# Designing a minibinder for an Imm1 family immunity protein

Target, an Imm1 family immunity protein from an unclassified Crossiella: MTETVVSVLVGNRLRYARQPSEVEALIAELLTPGAAVVQWFVSDREASTGADGRERYYPDTRLLTSVGEDGVVAAVSYLARKSAVPPKGVLVDSLAAQPTPEPVELMFDRESRSTFRADSAVPIAAVAEAAREFCRTGGQQPTAVLWQPGQHI

Starting binder, 67 residues: MTLEELIEEFKEDFEKDEEGKKFYEKMIAKRLKNIKTKKELIDFILAKRYKFINMREFGISVDELSQ

Folding the sequences together gives this model.
Amino acid sequence: MTETVVSVLVGNRLRYARQPSEVEALIAELLTPGAAVVQWFVSDREASTGADGRERYYPDTRLLTSVGEDGVVAAVSYLARKSAVPPKGVLVDSLAAQPTPEPVELMFDRESRSTFRADSAVPIAAVAEAAREFCRTGGQQPTAVLWQPGQHI
Amino acid sequence: MTLEELIEEFKEDFEKDEEGKKFYEKMIAKRLKNIKTKKELIDFILAKRYKFINMREFGISVDELSQ
């Protein structure tokens, strides 16, 4: 039986989860205020950056989560390559159903200082559900949030 | 290997065409001055390779990344 592996990349570190309880623990740990930007992958094998001598491997879908400093809102981006979603792939960011009263900076990539649009800010619980759904479905686009065209990769 | 030597090997990944050279100039070159250890450099390199791969997959030009 092929085992499903969730890989999370935080900064330069990969961590792995295989059991549902391990996935829930990662969600609880990594969707916290002031946390780093998290990239999530799910496949039948571990993702690898290539840094440790293993062959570089990234699954053909990715979820990217970012939590605001206020601990109230977060943003999420979904990427699927053409191999996962023909013919063009998918690149989308969360879209708030209702505008937030005060913008909160939501980092997409700390190195380039790129940020999510203000209307990508959704409740943290919705982003957590999106992460849970992404892992459970083996990398399908979550339905827990509304989506708009993505700005960053 | 020194940081300088590692940077030079990293740069070769992006010298194969004009889009790669432009990506390096815009997304990598000026950020290298903030990198002080080999570990930081390797981590940075691997993250930028992933971004470049995705850029090519989606047909996104370098000009679109930093607007």
């Amino acid at each position: 039986m092929t085992e499903t592996v969730v890989s999370v990349l935080v900064g330069n570190r990969l961590r792995y989860a295989r059991q549902p309880s391990e996935v829930e623990a990662l969600i609880a740990e990594l969707l916290t205020p002031g946390a780093a930007v998290v990239q999530w992958f799910v496949s039948d094998r571990e993702a690898s950056t290539g840094a440790d001598g293993r062959e570089r491997y990234y699954p053909d879908t990715r979820l990217l989560t970012s939590v605001g400093e206020d601990g109230v809102v977060a943003a999420v981006s979904y990427l699927a390559r053409k191999s996962a979603v023909p013919p063009k792939g998918v690149l989308v960011d969360s879209l708030a159903a209702q505008p937030t009263p005060e913008p909160v900076e939501l980092m997409f990539d700390r190195e380039s200082r790129s940020t999510f649009r203000a209307d990508s800010a959704v409740p943290i619980a919705a982003v957590a559900e999106a992460a849970r759904e992404f892992c459970r479905t083996g990398g399908q686009q979550p339905t827990a949030v509304l989506w708009q065209p993505g700005q960053h990769i | 290997m020194t940081l300088e030597e590692l940077i030079e090997e990293f740069k070769e990944d992006f010298e194969k065409d004009e889009e790669g050279k432009k990506f390096y100039e815009k997304m990598i070159a000026k950020r290298l001055k903030n990198i002080k250890t080999k570990k930081e450099l390797i981590d940075f390199i691997l993250a930028k390779r992933y971004k470049f791969i995705n850029m090519r997959e989606f047909g996104i030009s370098v000009d679109e990344l930093s607007q």

The site spans strands and loops of the target. It offers nonpolar side chains, including Phe41, Leu79, Leu91 and Ile153, among charged ones such as Arg81, Lys82, Asp109 and Glu111. The binder meets it mainly through helix 3. All structures and binding changes here are computed predictions, unconfirmed by measurement.

Each design makes swaps in the running best, which at first is the starting binder.

## Design 1: M27L, K51H, E57W

Binder Met27, in helix 2, grazes target Ser112. In helix 3, Lys51 forms a salt bridge with target Asp109 and touches Ile153, while Glu57 lies against target Arg81 and Lys82. What do these swaps do to binding?

Result: Predicted binding weakens. The binder cannot be placed reliably, so its new contacts are unknown. Lost charge pairing may contribute, but no swap can be singled out.

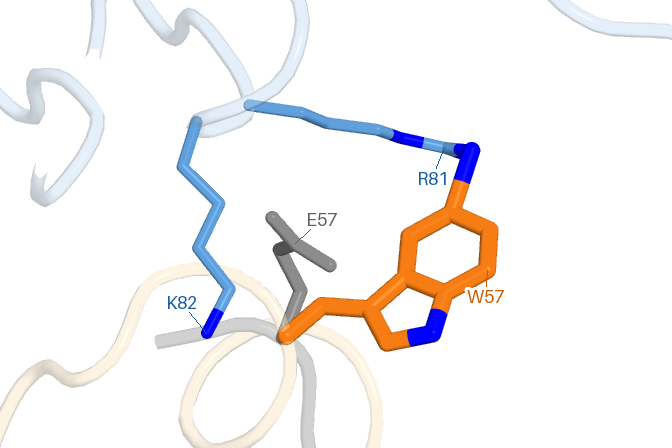
E57W beside target Arg81 and Lys82, with the old side chain gray, the new one orange and target residues blue. These views use one predicted model apiece and draw its polar contacts as dashes; the text counts only contacts that most of the models share.

## Design 2: E57L

Besides touching target Arg81 and Lys82, binder Glu57 hydrogen-bonds to the Lys82 backbone. What is the verdict on E57L alone?

Result: Detrimental, as modelled, with no dependable placement. Leucine offers neither a negative charge nor a side-chain hydrogen bond, which probably matters beside this basic patch.

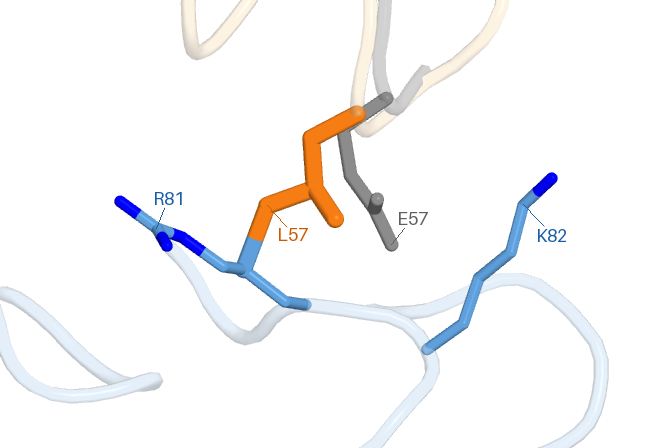
E57L beside target Arg81 and Lys82.

## Design 3: I42Y

Binder Ile42, in helix 3, rests against target Ala51. Is I42Y positive, negative or null for affinity?

Result: Positive, by prediction, and this becomes the running best. Tyr42 makes no consistent contact with the target, so the contacts do not explain the gain.

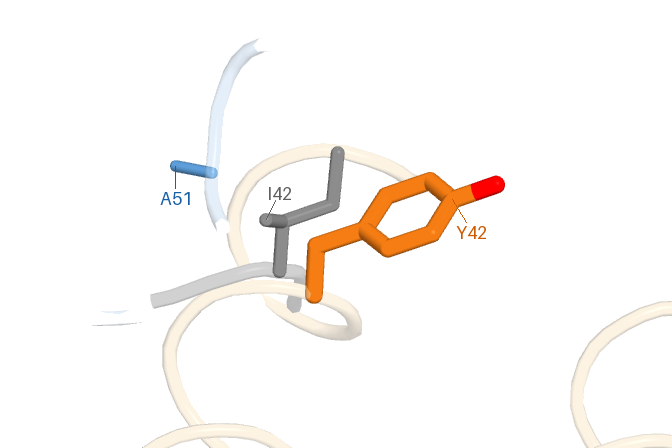
I42Y near target Ala51.

## Design 4: F44L, E57W, F58A

Along binder helix 3, Phe44 touches target Glu111, Glu57 bonds to target Lys82, and Phe58 covers target Leu79, Gly89, Val90 and Leu91. How does binding respond to these swaps?

Result: Predicted binding becomes much weaker, and the modelled complex is uncertain. Alanine cannot cover a nonpolar patch as a phenyl ring does, which plausibly compounds the loss of Glu57.

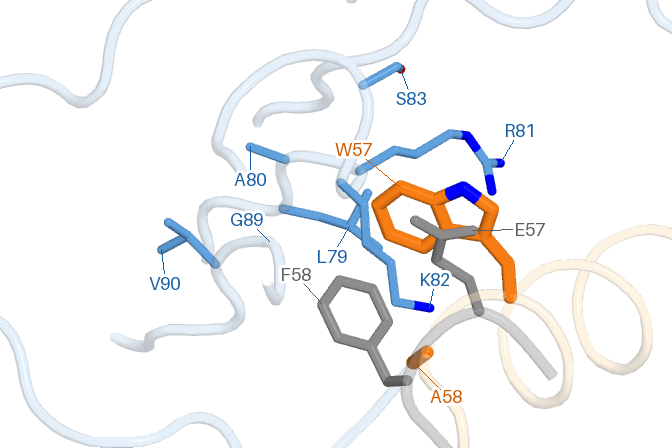
E57W and F58A, overlaid on the earlier pose, near target Leu79, Arg81, Lys82 and Val90.

## Design 5: Y50F, E57R

Binder Tyr50, in helix 3, nestles against target Phe41, Tyr58 and Arg62, and Glu57 adjoins target Arg81 and Lys82. What is the verdict on this pair?

Result: Strongly detrimental in the prediction, with no trustworthy structure. Arg57 would bring positive charge to a positive patch. The cost of removing the Tyr50 hydroxyl cannot be separated from that.

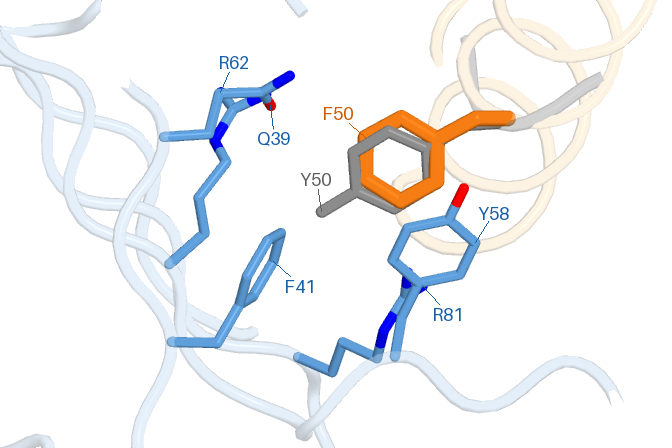
Y50F, overlaid on the earlier pose, among target Gln39, Phe41, Tyr58 and Arg62.

## Design 6: E57Q, F58Q, I60A

Binder Glu57 bonds to target Lys82, and Phe58 covers the patch around target Leu79. Ile60, in the following binder loop, brushes target Leu91 and Ile153. How do these swaps rate for affinity?

Result: Strongly negative, as computed, and the binder's position is unresolved. Removing a charge and much nonpolar surface together probably loosens this end of the interface.

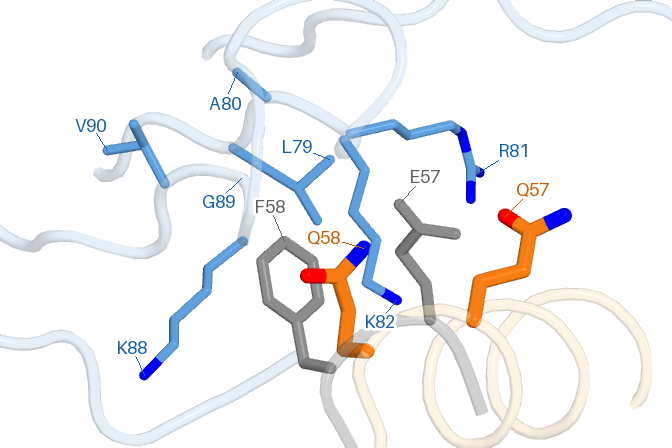
F58Q and E57Q, overlaid on the earlier pose, near target Leu79, Arg81, Lys82 and Val90.

## Design 7: F44H, L46K, I53V

In binder helix 3, Phe44 meets target Glu111, Leu46 meets target Ala51, and Ile53 just reaches target Arg81. What consequence do these swaps have for binding?

Result: Binding is predicted to be far weaker. No reliable contacts can be read. A charge at nonpolar position 46 may be costly, though the other swaps could contribute.

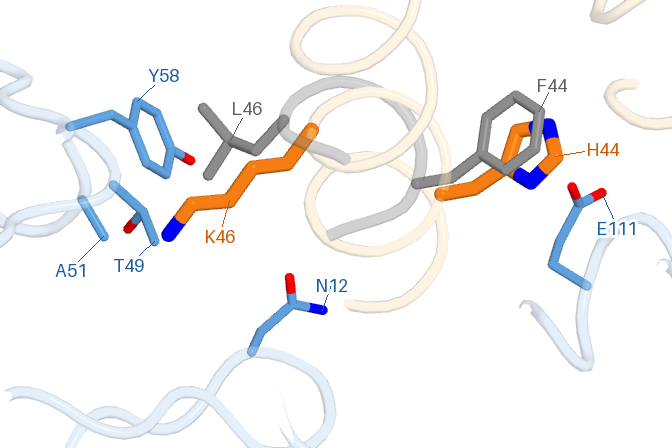
L46K and F44H, overlaid on the earlier pose, near target Asn12, Thr49, Ala51 and Glu111.

## Design 8: R49I, L65K

Binder Arg49, in helix 3, lies against the similarly charged target Arg56. The binder's loop residue Leu65 touches target Ile153. What is the verdict?

Result: Beneficial, by prediction, and both swaps enter the running best. Ile49 keeps the contact with target Arg56, and Lys65 hydrogen-bonds to the backbone of target Gln151. Binder Phe58 gains contact with target Ile153, while Lys51 loses its salt bridge. Relief of charge repulsion is a likely reason, although R49I is not tested alone.

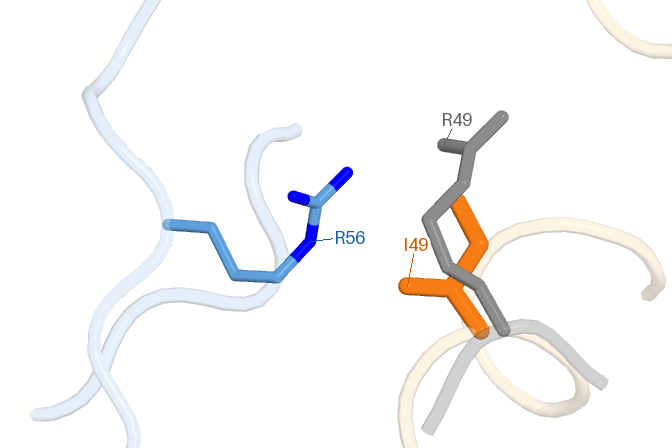
R49I beside target Arg56.

## Design 9: K51R

Binder Lys51 now only skims target Asp109 and Ile153. Is K51R positive, negative or null for affinity?

Result: Negative, as modelled. Arg51 leans on target Ile153 but forms no salt bridge with Asp109. In this setting, the larger charged group may lack a partner to repay its partial burial.

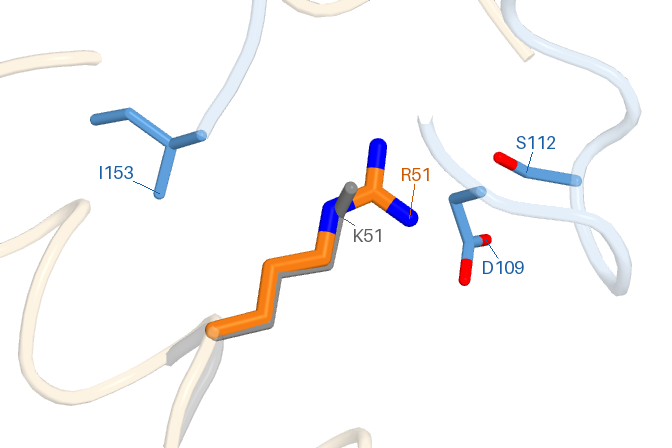
K51R near target Asp109, Ser112 and Ile153.

## Design 10: Y42I, F44W, L46I

Binder Tyr42 has no consistent partner, Phe44 touches target Glu111, and Leu46 touches target Thr49 and Ala51. What happens to binding with these swaps?

Result: Predicted binding weakens greatly. Ile42 regains target Ala51 and Trp44 hydrogen-bonds to target Glu111, while Ile46 keeps only target Thr49. Undoing the helpful I42Y and placing a beta-branched residue at 46 may outweigh the added contacts.

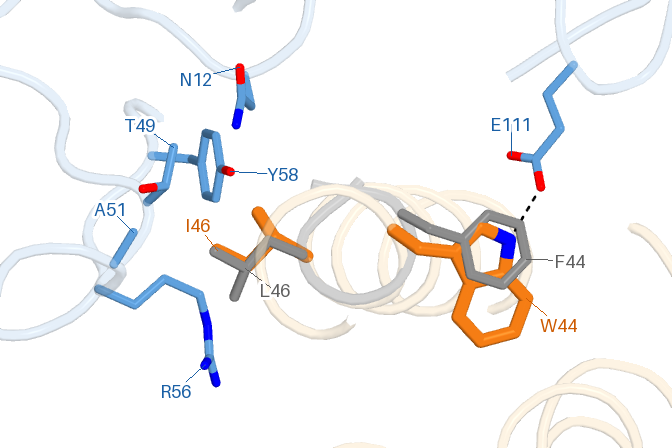
L46I and F44W near target Asn12, Thr49, Ala51 and Glu111.

## Design 11: K39E, L46F, K51R

Binder Lys39, in helix 3, has no lasting target contact. Leu46 touches target Thr49 and Ala51, and Lys51 skims target Asp109 and Ile153. What is the verdict?

Result: Beneficial, as computed, and all three swaps join the running best. Phe46 settles into a pocket of target Leu9, Leu14, Phe41, Ala47, Ser48, Thr49, Tyr58 and Pro59. Arg51 forms a salt bridge with target Asp109 and a hydrogen bond to the Ile153 backbone. Glu39 grazes target Arg13, which now pairs with binder Asp43.

Filling the pocket is a plausible driver, though not isolated. K51R is unfavorable alone, so its new bonds suggest that its value depends on the surrounding residues.

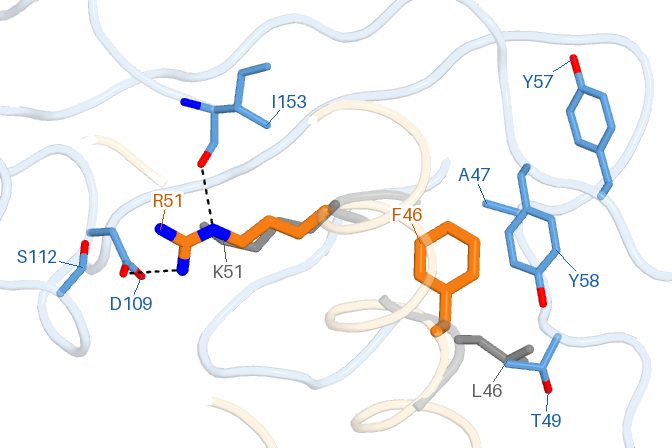
L46F and K51R, with the old binder overlaid on the new pose, near target Thr49, Tyr58, Asp109 and Ile153.

## Design 12: E40T, Y42F, A47V

In binder helix 3, Glu40 brushes target Arg13, Tyr42 now rests on target Ala51 and Asp52, and Ala47 sits against target Leu9. How do these swaps rate for affinity?

Result: Strongly negative, by prediction. Thr40 loses touch with the target, Phe42 keeps the same partners, and Val47 meets target Leu9 and Asn12. Binder Asp43, Phe44 and Arg51 lose interactions, suggesting that valine may crowd a close fit and shift the helix.

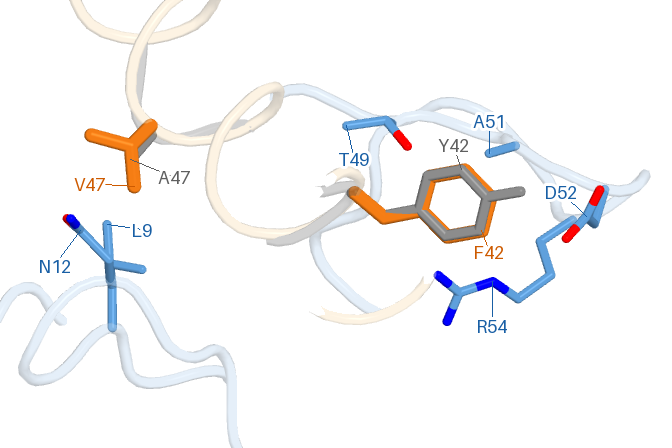
Y42F and A47V near target Leu9, Asn12, Ala51 and Asp52.

## Design 13: Y42N, K65L

Binder Tyr42 lies on target Ala51 and Asp52, while Lys65 just reaches target Ser112. What consequence does this pair have for binding?

Result: Essentially none is predicted, and the running best stays. Asn42 hydrogen-bonds to target Ser48 and Thr49 and still touches Ala51, while Leu65 has no regular partner. The new polar bonds may compensate for the lost ring.

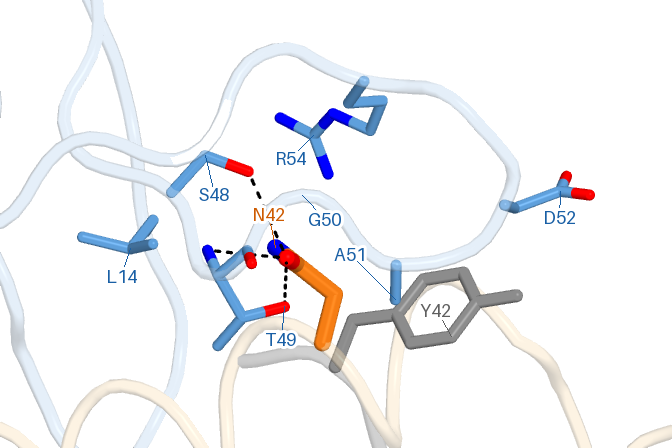
Y42N near target Ser48, Thr49, Ala51 and Asp52.

## Design 14: A47T

Binder Ala47 presents only a methyl group to target Leu9. What is the verdict on A47T?

Result: Strongly detrimental, as modelled. Thr47 makes only glancing contact with target Leu9 and Asn12, and binder Asp43 loses packing against target Arg13 and Leu14 and its hydrogen bond to the Leu14 backbone. As with valine, a larger, branched side chain probably keeps the helix from seating closely.

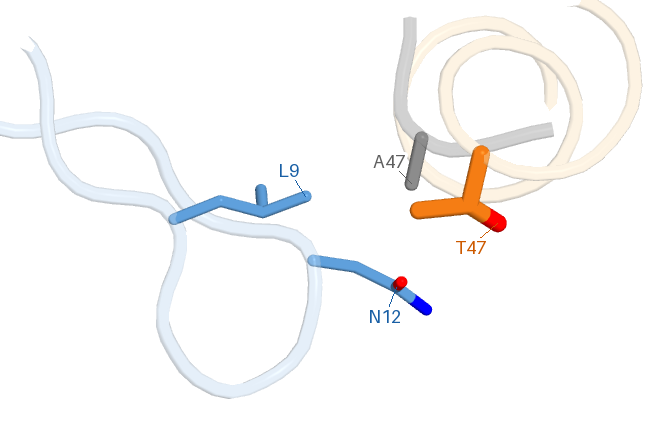
A47T beside target Leu9 and Asn12.

## Design 15: I60V, K65L, S66N

In the binder's terminal loop, Ile60 rests on target Ile153, Lys65 grazes target Ser112, and Ser66 grazes target His152 and Ile153. Are these swaps positive, negative or null for affinity?

Result: Positive, by prediction, making this the running best. Val60 retains target Ile153, Leu65 has no stable contact, and Asn66 brushes target Glu111, Ser112 and Arg113. Binder Arg51 gains a hydrogen bond to target Ser112, while Asn54 loses contact with target Ile153. These small shifts do not clearly explain the gain.

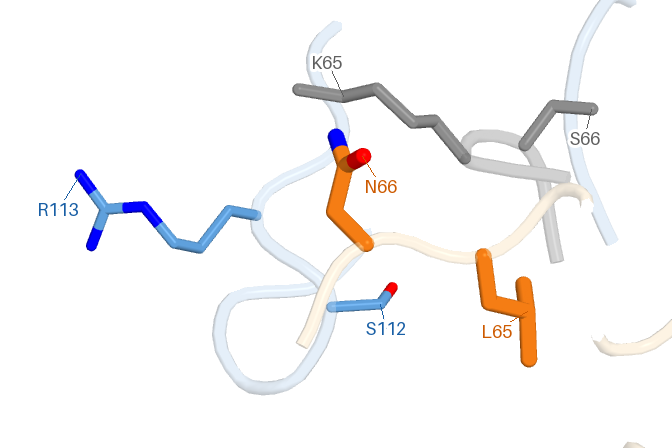
S66N and K65L, with the old binder overlaid on the new pose, near target Ser112 and Arg113.

## Design 16: I45A, F52W, M55A

In binder helix 3, Ile45 skims target Thr49, Phe52 has no regular target partner, and Met55 lies against target Ile153. How does binding respond to these swaps?

Result: Predicted binding is about the same, so they are not kept. Ala45 still skims target Thr49, Trp52 stays disengaged, and Ala55 only grazes target Ile153. Binder Leu65 now touches that isoleucine, perhaps making up for the methionine.

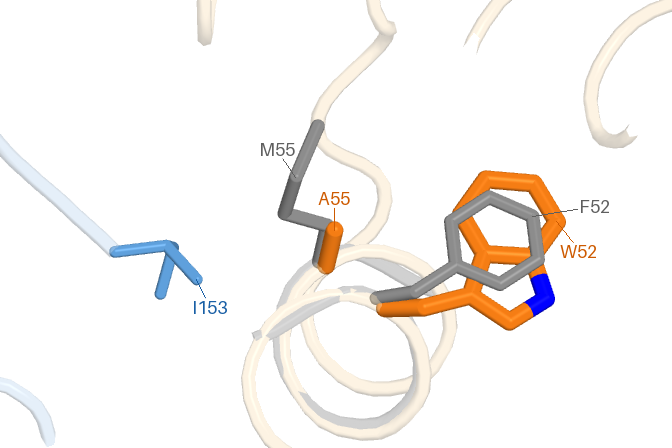
M55A and F52W with target Ile153.

## Design 17: R31Q, F46W

Binder Arg31, in helix 2, forms a salt bridge with target Glu111 and hydrogen-bonds to its backbone. Phe46 fills the pocket that includes target Leu9, Phe41 and Tyr58. What is the verdict?

Result: Strongly detrimental, as computed. Gln31 hydrogen-bonds to target Glu111 but gives up the charge pairing. Trp46 bonds to the backbones of target Ser48 and Tyr57 but loses Leu9, and binder Asp43 loses packing against target Leu14. The missing salt bridge, an oversized ring or both could be responsible.

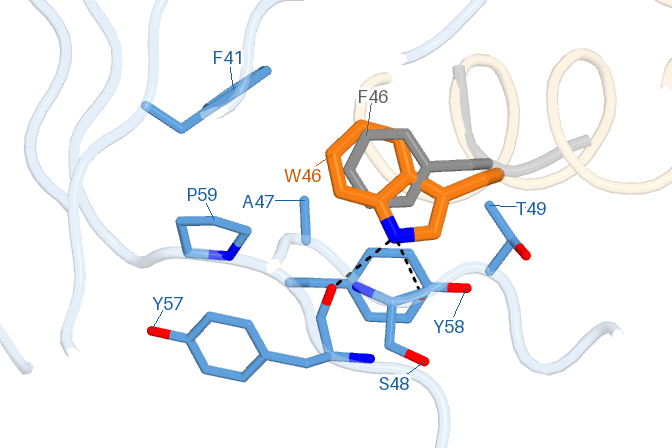
F46W among target Phe41, Ser48, Tyr57, Tyr58 and Pro59.

## Design 18: A29L

Binder Ala29, in helix 2, makes no sustained contact with the target. How does A29L rate for affinity?

Result: Null, by prediction, and the running best stays. Leu29 also finds no partner, probably because this position lies outside the interface.

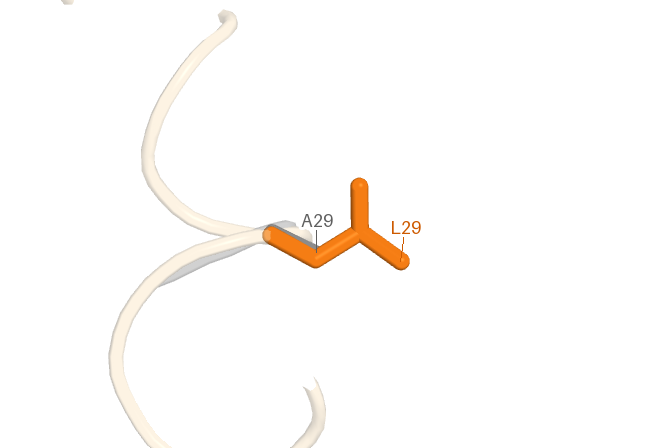
A29L, with no target residue close enough to draw.

## The best design

The best design overall comes from design 15 and is predicted to bind far better than the start. It carries K39E, I42Y, L46F, R49I, K51R, I60V and S66N, with position 65 back to leucine.

Final sequence: MTLEELIEEFKEDFEKDEEGKKFYEKMIAKRLKNIKTKEELYDFIFAKIYRFINMREFGVSVDELNQ

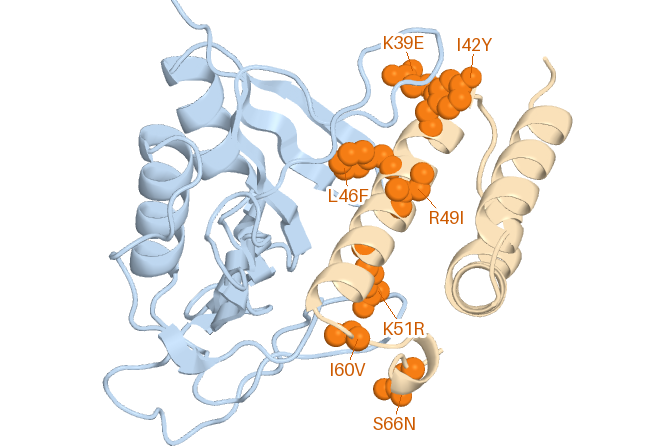
The final complex, with the target pale blue, the binder pale orange and side chains that differ from the start as orange spheres.

## What this target wants from a binder

The predictions favor an aromatic face on binder helix 3. Phe46 fills the pocket between target Leu9, Phe41 and Tyr58, Tyr50 lies alongside it, and Phe58 covers target Leu79, Val90 and Leu91. They also favor a small alanine at binder position 47 and, less certainly, an uncharged side chain at 49, near target Arg56.

Around this core, the favored charges complement the target's. Binder Glu39 and Asp43 pair with target Arg13, Glu57 adjoins target Arg81 and Lys82, Arg31 and Lys48 pair with target Glu111, and Arg51 pairs with target Asp109 when its surroundings allow. Binder positions 29, 45, 52 and 55 appear tolerant, and at 42 tyrosine is favored over isoleucine, with asparagine a possible alternative.

Single swaps argue most directly against threonine at 47 and leucine at 57. Combined swaps also caution against valine at 47, other replacements of Glu57, removing Phe58 or Arg31, replacing Phe44, and putting lysine, isoleucine or tryptophan at 46, although their individual costs remain unresolved.